# Editing a minibinder against chemotaxis response regulator protein-glutamate methylesterase 2

The target is chemotaxis response regulator protein-glutamate methylesterase 2.

Target sequence: MKKVRVLIIDDSHVIRDVLTEILNSSPGIEVVGTAEDPLIAREMIKQLNPDVLTLDIEMPRMDGITFLRNLMRLRPMPVVMISALTESNAEVTLTALELGAVDFIAKPSGDTEEGMNDYAEEIIAKVITASKANFKKAE

Starting binder: SNEDAEELRFNAMLAVIEHFAAEGNWDVAKKLVERLLRRDSSTDAFERLYRIFRGYPSLFGKFLKDVGEYLIEEGMYKPYERFVDVVLRN

Predicted complex (target, then binder):
Amino acid sequence: MKKVRVLIIDDSHVIRDVLTEILNSSPGIEVVGTAEDPLIAREMIKQLNPDVLTLDIEMPRMDGITFLRNLMRLRPMPVVMISALTESNAEVTLTALELGAVDFIAKPSGDTEEGMNDYAEEIIAKVITASKANFKKAE
Amino acid sequence: SNEDAEELRFNAMLAVIEHFAAEGNWDVAKKLVERLLRRDSSTDAFERLYRIFRGYPSLFGKFLKDVGEYLIEEGMYKPYERFVDVVLRN
């Protein structure tokens, strides 16, 4: 079975490490790299040709919306957003979906082991589902 | 693959809307509903929104009133007819 190759894009090293651990725990997924900003991400996409991206919508140095818009115009591919789903980012999360992201993952807020296990299973499932998405050419 | 990216995105948009509905936040949910309807005002979209909001009694009356008013104010009369049909059939 061929593994889904994932690139993680997030400016928090803690989140990159957590997502790497979660995703690599699935026999069907391989994290092929992590990127702390969109410039590094663009180079790694070219070099690694990943199947799926996870993208933090709110990176301080460059908003993830601009990166997503450019990516989807130039190289449409499965993107799963990472979002805290707060009142202040509700519209930008919908904007990311409108631009072509295929799903989102709520940032973890649970303090229990049971909550973290459910979160991990959700992330793995969404990444695998996203990898199978069929893209129609958009005009 | 066996998933349409458009359908995945639509389901994700509904999930965002339901998140705020579950918090009782009609102000945010309403804005998101209106954005969704500008993209898709089909009978299926109205049925799925109806099904979501009937599960949140404190918001359901606001949903019916404000969506109906939005569609009329925006001149979306065919979508309004579809919305009314959905409401009457349920």
């Amino acid at each position: 079975m061929k593994k889904v190759r994932v690139l993680i894009i997030d400016d928090s090293h803690v989140i990159r490490d957590v997502l790497t651990e979660i995703l690599n725990s699935s026999p069907g997924i391989e994290v092929v790299g992590t990127a702390e900003d969109p410039l590094i991400a663009r180079e790694m996409i070219k070099q690694l040709n990943p199947d799926v991206l996870t993208l933090d919508i709110e990176m301080p140095r460059m908003d993830g919306i601009t990166f997503l818009r450019n990516l989807m115009r130039l190289r449409p591919m499965p993107v799963v957003m990472i979002s805290a789903l707060t009142e202040s980012n509700a519209e930008v999360t919908l904007t990311a979906l409108e631009l072509g992201a295929v799903d989102f993952i709520a940032k973890p807020s649970g303090d229990t082991e049971e909550g973290m296990n459910d979160y991990a299973e959700e992330i793995i499932a969404k990444v695998i589902t996203a990898s199978k998405a069929n893209f129609k050419k958009a005009e | 693959s066996n998933e349409d990216a458009e359908e995945l995105r639509f389901n994700a948009m509904l999930a965002v809307i339901e998140h705020f509905a579950a918090e009782g936040n009609w102000d945010v949910a309403k804005k998101l509903v209106e954005r969704l309807l500008r993209r898709d005002s089909s009978t299926d979209a109205f049925e799925r929104l109806y099904r979501i909001f009937r599960g949140y009694p404190s918001l359901f009356g606001k949903f019916l009133k404000d969506v109906g008013e939005y569609l009329i104010e925006e001149g979306m009369y065919k979508p309004y007819e579809r919305f009314v049909d959905v409401v009457l059939r349920n």

All structures here, and all judgments of whether an edit strengthens, weakens or maintains binding, are computed rather than measured.

## Step 1: R9->M + A12->F + V16->H

Predicted affinity is far lower with these edits to the binder's first helix. In the starting design, R9 hydrogen-bonds to the backbone of target L97, A12 sits against target L97, D103 and F104, and V16 meets target L85 and F104. The variant cannot be placed reliably on the target, so contacts cannot assign blame. The starting sequence remains the working design.

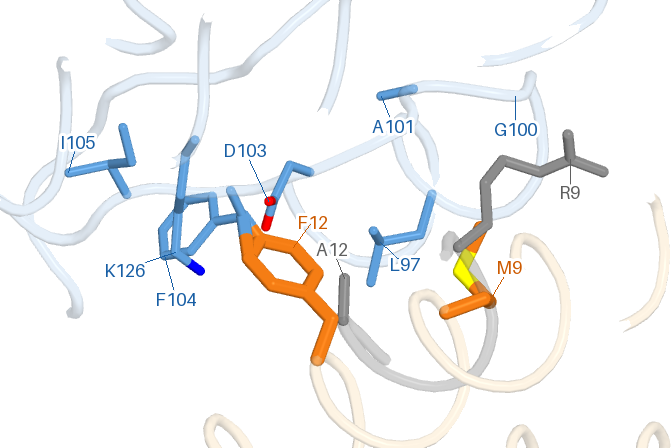
A12->F and R9->M near target L97, G100, D103 and F104, with old side chains gray, new ones orange and target residues blue. Each close-up shows one of several predicted models, with close polar atoms joined by dashes; the discussion ignores those that don't recur across predictions.

## Step 2: S1->Y + A12->F

This pair is predicted to be severely damaging. It replaces a serine that hydrogen-bonds to target N134, and again no dependable complex emerges. The shared edit suggests that an aromatic ring cannot fit where the methyl group of binder A12 sits.

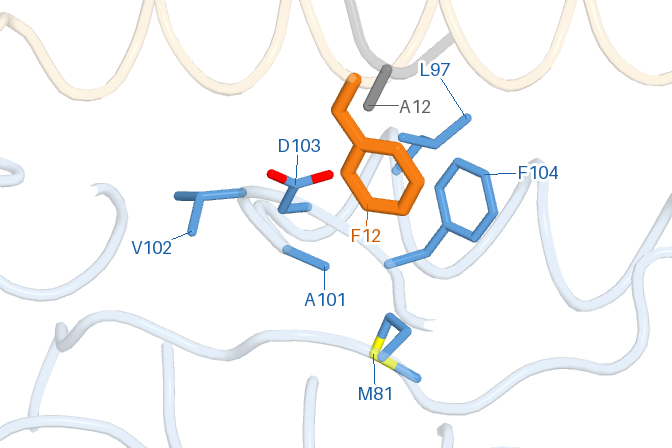
A12->F among target L97, V102, D103 and F104.

## Step 3: A15->S + V28->N

Predicted binding is much weaker. Binder S15 still touches target F104, and binder N28, in helix 2, still touches target E87, so the contacts do not explain the loss. Both side chains become polar and may shed water without gaining a hydrogen bond in return.

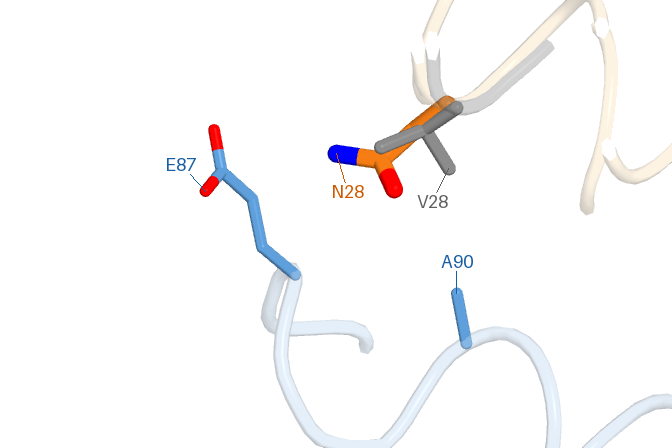
V28->N beside target E87 and A90.

## Step 4: M13->K + R35->Q

Predicted affinity is higher, and both edits enter the working design. Binder K13 keeps methionine's contacts with target L94, L97 and E98, as lysine's long hydrocarbon stem allows. Binder Q35 gives up arginine's salt bridge to target E98 and its bond to the target E91 backbone, but hydrogen-bonds to target T95 and E98. Binder R39 now supplies a salt bridge to that same E98. Positive charge may be better arranged around this glutamate, though neither edit can be credited alone.

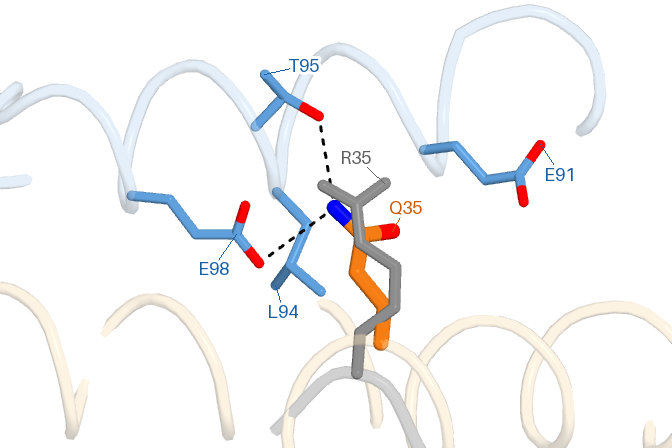
R35->Q facing target E91, L94, T95 and E98.

## Step 5: L8->Q + N25->S + L32->F

Together these make predicted binding far weaker. Binder Q8 loses leucine's contact with target V102 while bonding to the target T129 backbone, and binder S25 preserves a hydrogen bond to target E87. The larger binder F32 reaches target T93 and L97, while binder A12 loses target L97 and binder K13 loses target L94 and E98. The ring may gain its contacts by displacing its neighbors.

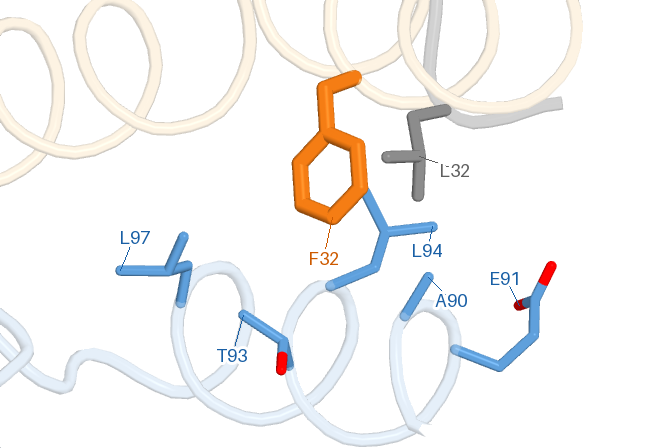
L32->F against target A90, T93, L94 and L97.

## Step 6: A12->L + K13->I + V28->R

The result is a far lower predicted affinity. The old residues span the target surface from E87 through L94 and L97 to F104, but the variant has no trustworthy bound arrangement to compare. Crowding at binder position 12 is again plausible.

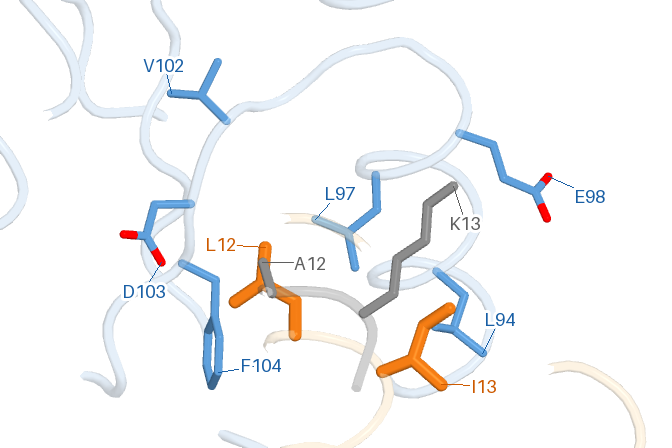
A12->L and K13->I near target L94, L97, E98 and F104.

## Step 7: E3->G + A12->L

These edits are predicted to be highly damaging. Binder E3 touches target K132 and pairs its backbone with target N134, whereas the flexible glycine holds neither contact. Binder L12 loses target F104, and binder L8 and R9 both lose target V102, as if leucine props helix 1 away from the surface. Either edit could account for the decline.

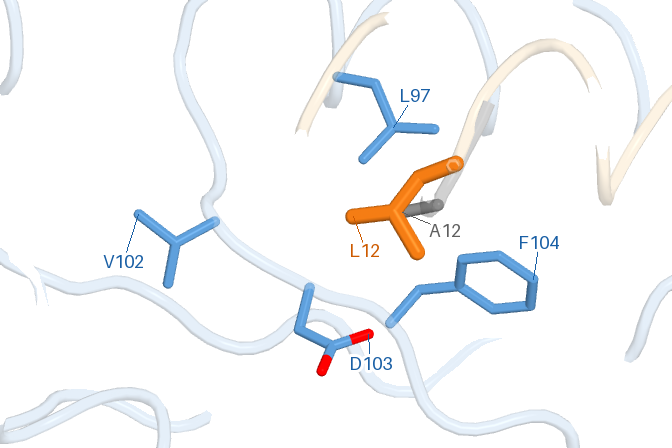
A12->L beside target L97, V102, D103 and F104.

## Step 8: V16->I + Q35->I

Binding is predicted to be much weaker. Binder I16 retains valine's contacts and adds target T93. Binder I35 rests on target E91 and L94 but cannot make glutamine's hydrogen bonds to target T95 and E98. That loss is the more visible cost, although a poor fit of isoleucine at position 16 remains possible.

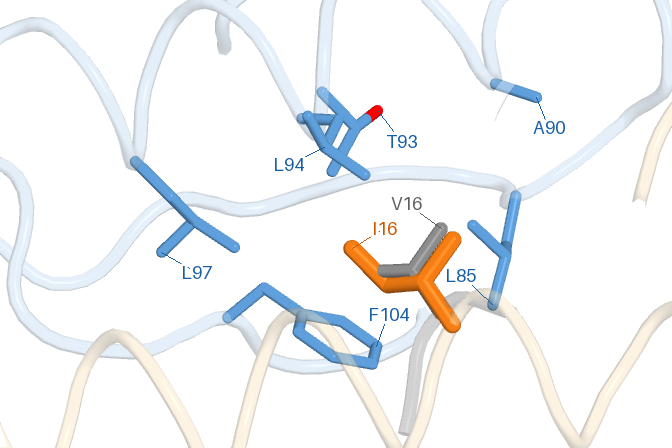
V16->I among target L85, T93, L94 and F104.

## Step 9: R9->V + Q35->N

With both side chains shortened, predicted affinity is far lower. Binder V9 no longer reaches target A101, and binder N35 bonds to target E98 but misses T95. Binder L8, A12 and L32 also lose contact with target T129, D103 and E91, respectively, suggesting that both helices sit less snugly.

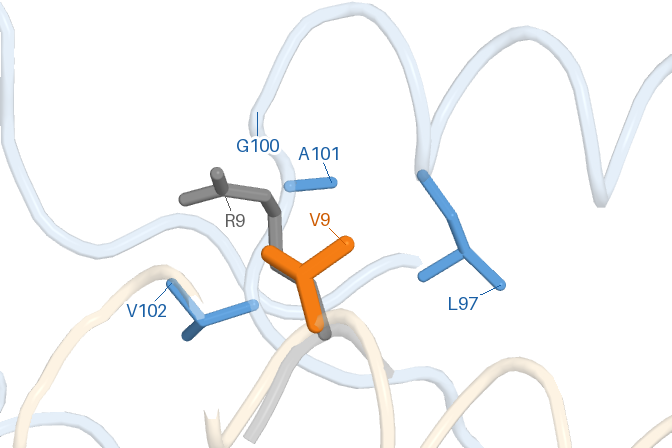
R9->V next to target G100, A101 and V102.

## Step 10: A12->R + F20->I + L32->M

This combination is predicted to be very damaging. It puts a long, charged side chain at binder position 12, removes the ring that covers target L85, T86 and A90, and replaces the leucine against target A90, E91 and L94. The modelled complex is too uncertain to separate these effects.

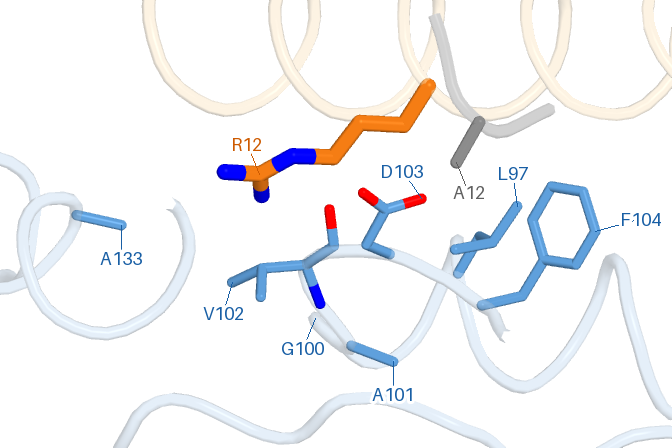
A12->R near target L97, V102, D103 and F104.

## Step 11: R9->L + A12->Q + Q35->F

Predicted binding is far weaker, and no reliable placement is found. Phenylalanine cannot reproduce the side-chain hydrogen bonds from binder Q35 to target T95 and E98. Aromatic, aliphatic, charged and neutral polar replacements of binder A12 have now all accompanied large losses, which points to size, although none is tested alone.

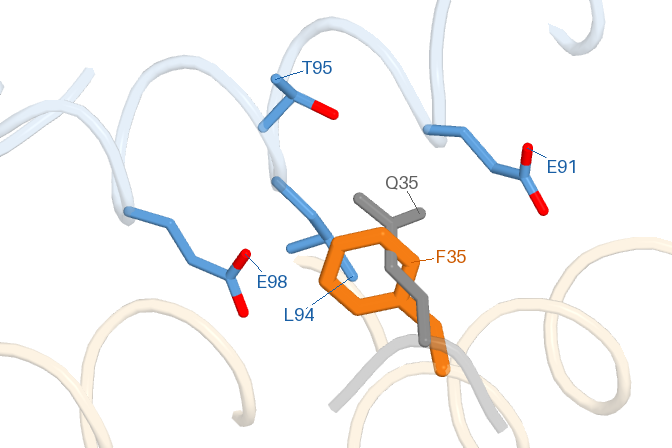
Q35->F opposite target E91, L94, T95 and E98.

## Step 12: E3->I + R9->Q

The pair is predicted to be advantageous and joins the working design. Binder I3 keeps the backbone pairing with target N134 and adds another with target K132, perhaps because isoleucine favors an extended chain. Binder Q9 gives up contact with target A101 but hydrogen-bonds to the target G100 backbone. Either gain might outweigh the lost contact between binder L8 and target T129.

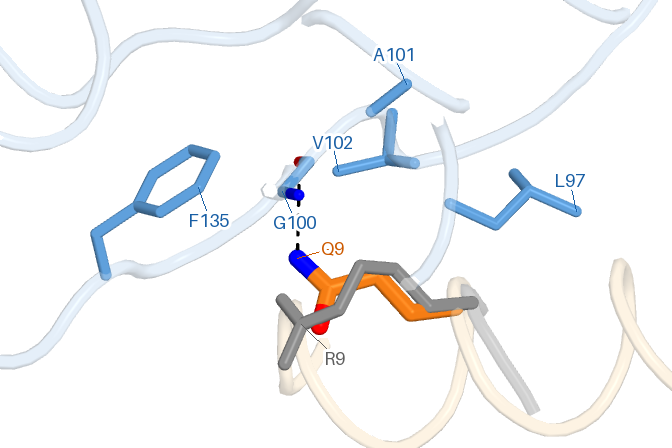
R9->Q at the target loop of G100, A101 and V102.

## Step 13: N2->Q + V28->W

Affinity is predicted to be much lower. Binder Q2 still touches target N134, and binder W28 spreads from target E87 onto A90 and E91. Binder H19 gains a bond to the target L85 backbone, but binder F20 loses that leucine and binder R39 no longer packs against target E98. The bulky indole may shift the surrounding interface.

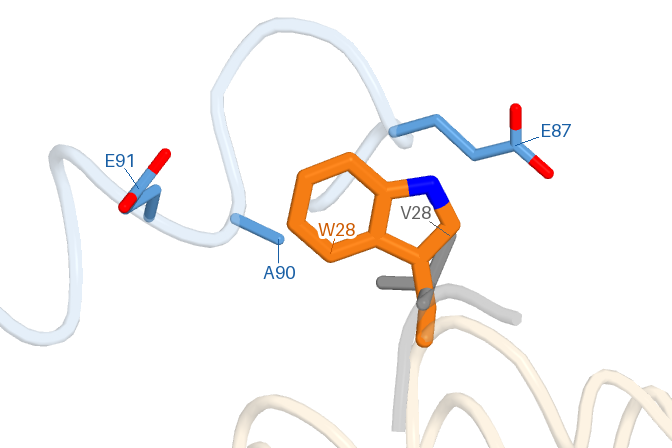
V28->W over target E87, A90 and E91.

## Step 14: A5->E + Q35->R + D40->N

Much weaker binding is predicted. The restored binder R35 forms its salt bridge to target E98, and binder position 40 has no lasting target contact before or after. Binder E5 stays against target F135 but loses alanine's backbone bond to target N134. Disrupted backbone pairing is a plausible cause, as is the partial reversal of step 4.

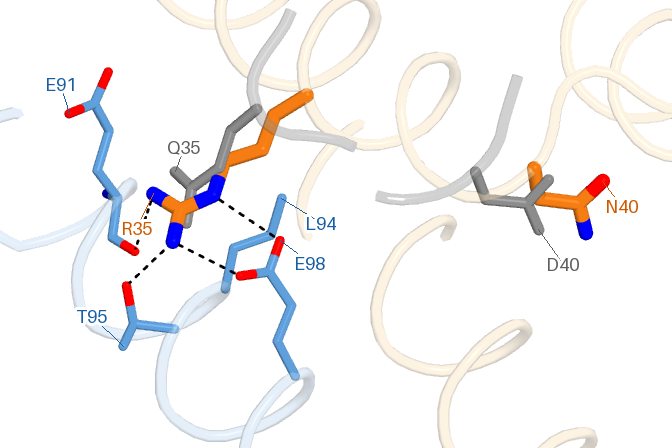
Q35->R and D40->N, shown with target E91, L94, T95 and E98.

## Step 15: F20->N + V28->Q

These polar replacements are predicted to be severely damaging. Binder N20 only grazes target L85 and A90, which the phenyl ring had covered. Binder Q28 adds a hydrogen bond to the target E87 backbone, apparently too little to repay the lost nonpolar packing.

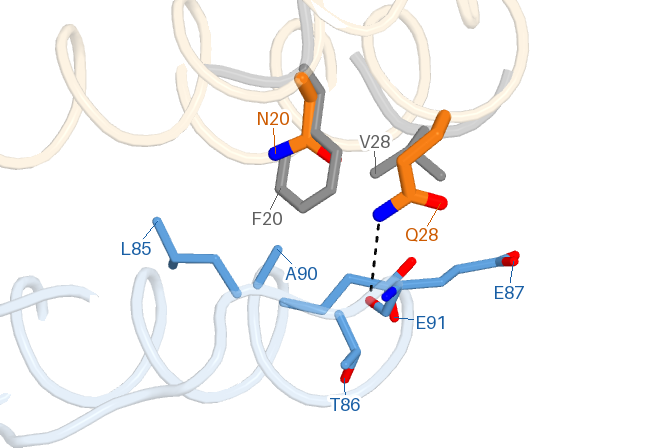
F20->N and V28->Q near target L85, T86, E87 and A90.

## Step 16: Q9->R + V16->L + Q35->K

These edits are predicted to be tolerated, with about the same affinity, and the working design is unchanged. Binder R9 loses the bond to target G100, binder L16 trades target L85 for T93 and L94, and binder K35 bonds to target T95 while forming a salt bridge with E98. The edits may each be neutral, or their effects may cancel.

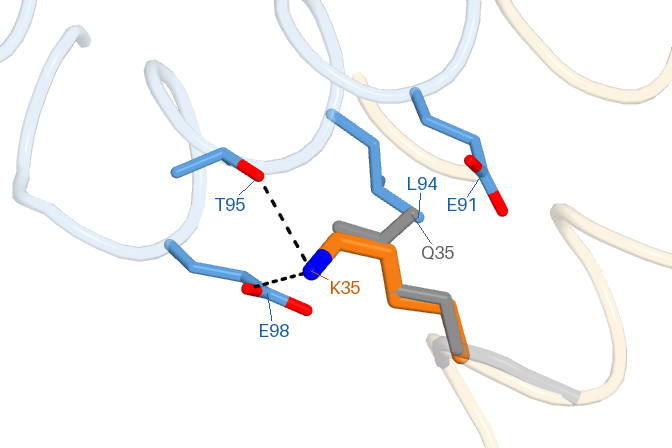
Q35->K beside target L94, T95 and E98.

## Step 17: N2->E + V16->L + D44->H

Predicted binding is stronger, and all three edits are kept. Binder E2 adds a hydrogen bond to target N134. Binder L16 again reaches target T93 and L94 while retaining F104, and binder position 44, in helix 3, makes no stable contact with either side chain. The new bond and the repacked leucine are the likeliest contributors, but neither is isolated.

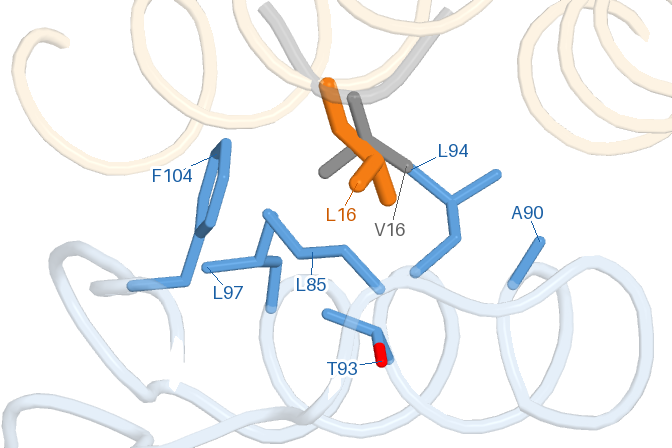
V16->L among target L85, T93, L94 and F104.

## The resulting design

The best design carries N2->E + E3->I + R9->Q + M13->K + V16->L + R35->Q + D44->H. Its predicted affinity is far higher than that of the starting binder, and its interface is modelled with confidence.

Final sequence: SEIDAEELQFNAKLALIEHFAAEGNWDVAKKLVEQLLRRDSSTHAFERLYRIFRGYPSLFGKFLKDVGEYLIEEGMYKPYERFVDVVLRN

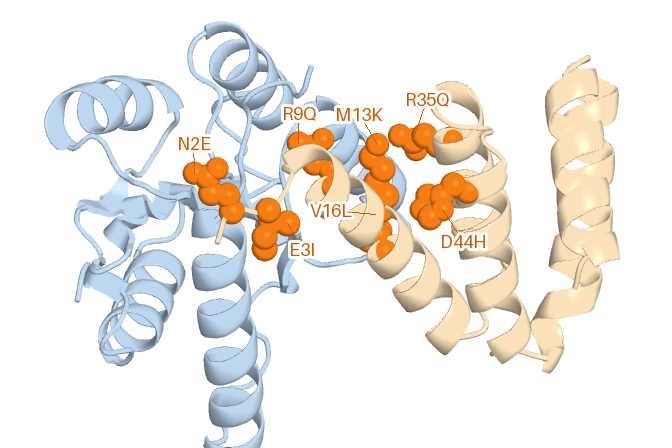
The final complex, with the target pale blue, the binder pale orange and the side chains that differ from the start as orange spheres.

## What this target wants from a binder

The predictions favor two helices fitted closely over target L85, A90, L94, L97 and F104. On the binder, this means alanine at 12 and 15, leucine at 8, 16 and 32, phenylalanine at 20 and a compact valine at 28. Because the edits come in groups, these individual preferences are inferences.

Around that core, the favored side chains are polar and long enough to reach their partners. Binder Q9 bonds to the target G100 backbone, binder Q35 (or possibly lysine) reaches target T95, and binder K13 and R39 lie against target E98. At the binder's N-terminus, E2 bonds to target N134, while the backbones of binder I3 and A5 pair with the target's K132 to N134 segment.

The predictions argue most consistently against enlarging binder A12. They also disfavor bulky rings at 28 and 32, polar replacements in the nonpolar core, short or nonpolar side chains at 9 and 35, and edits that loosen the N-terminal backbone pairing.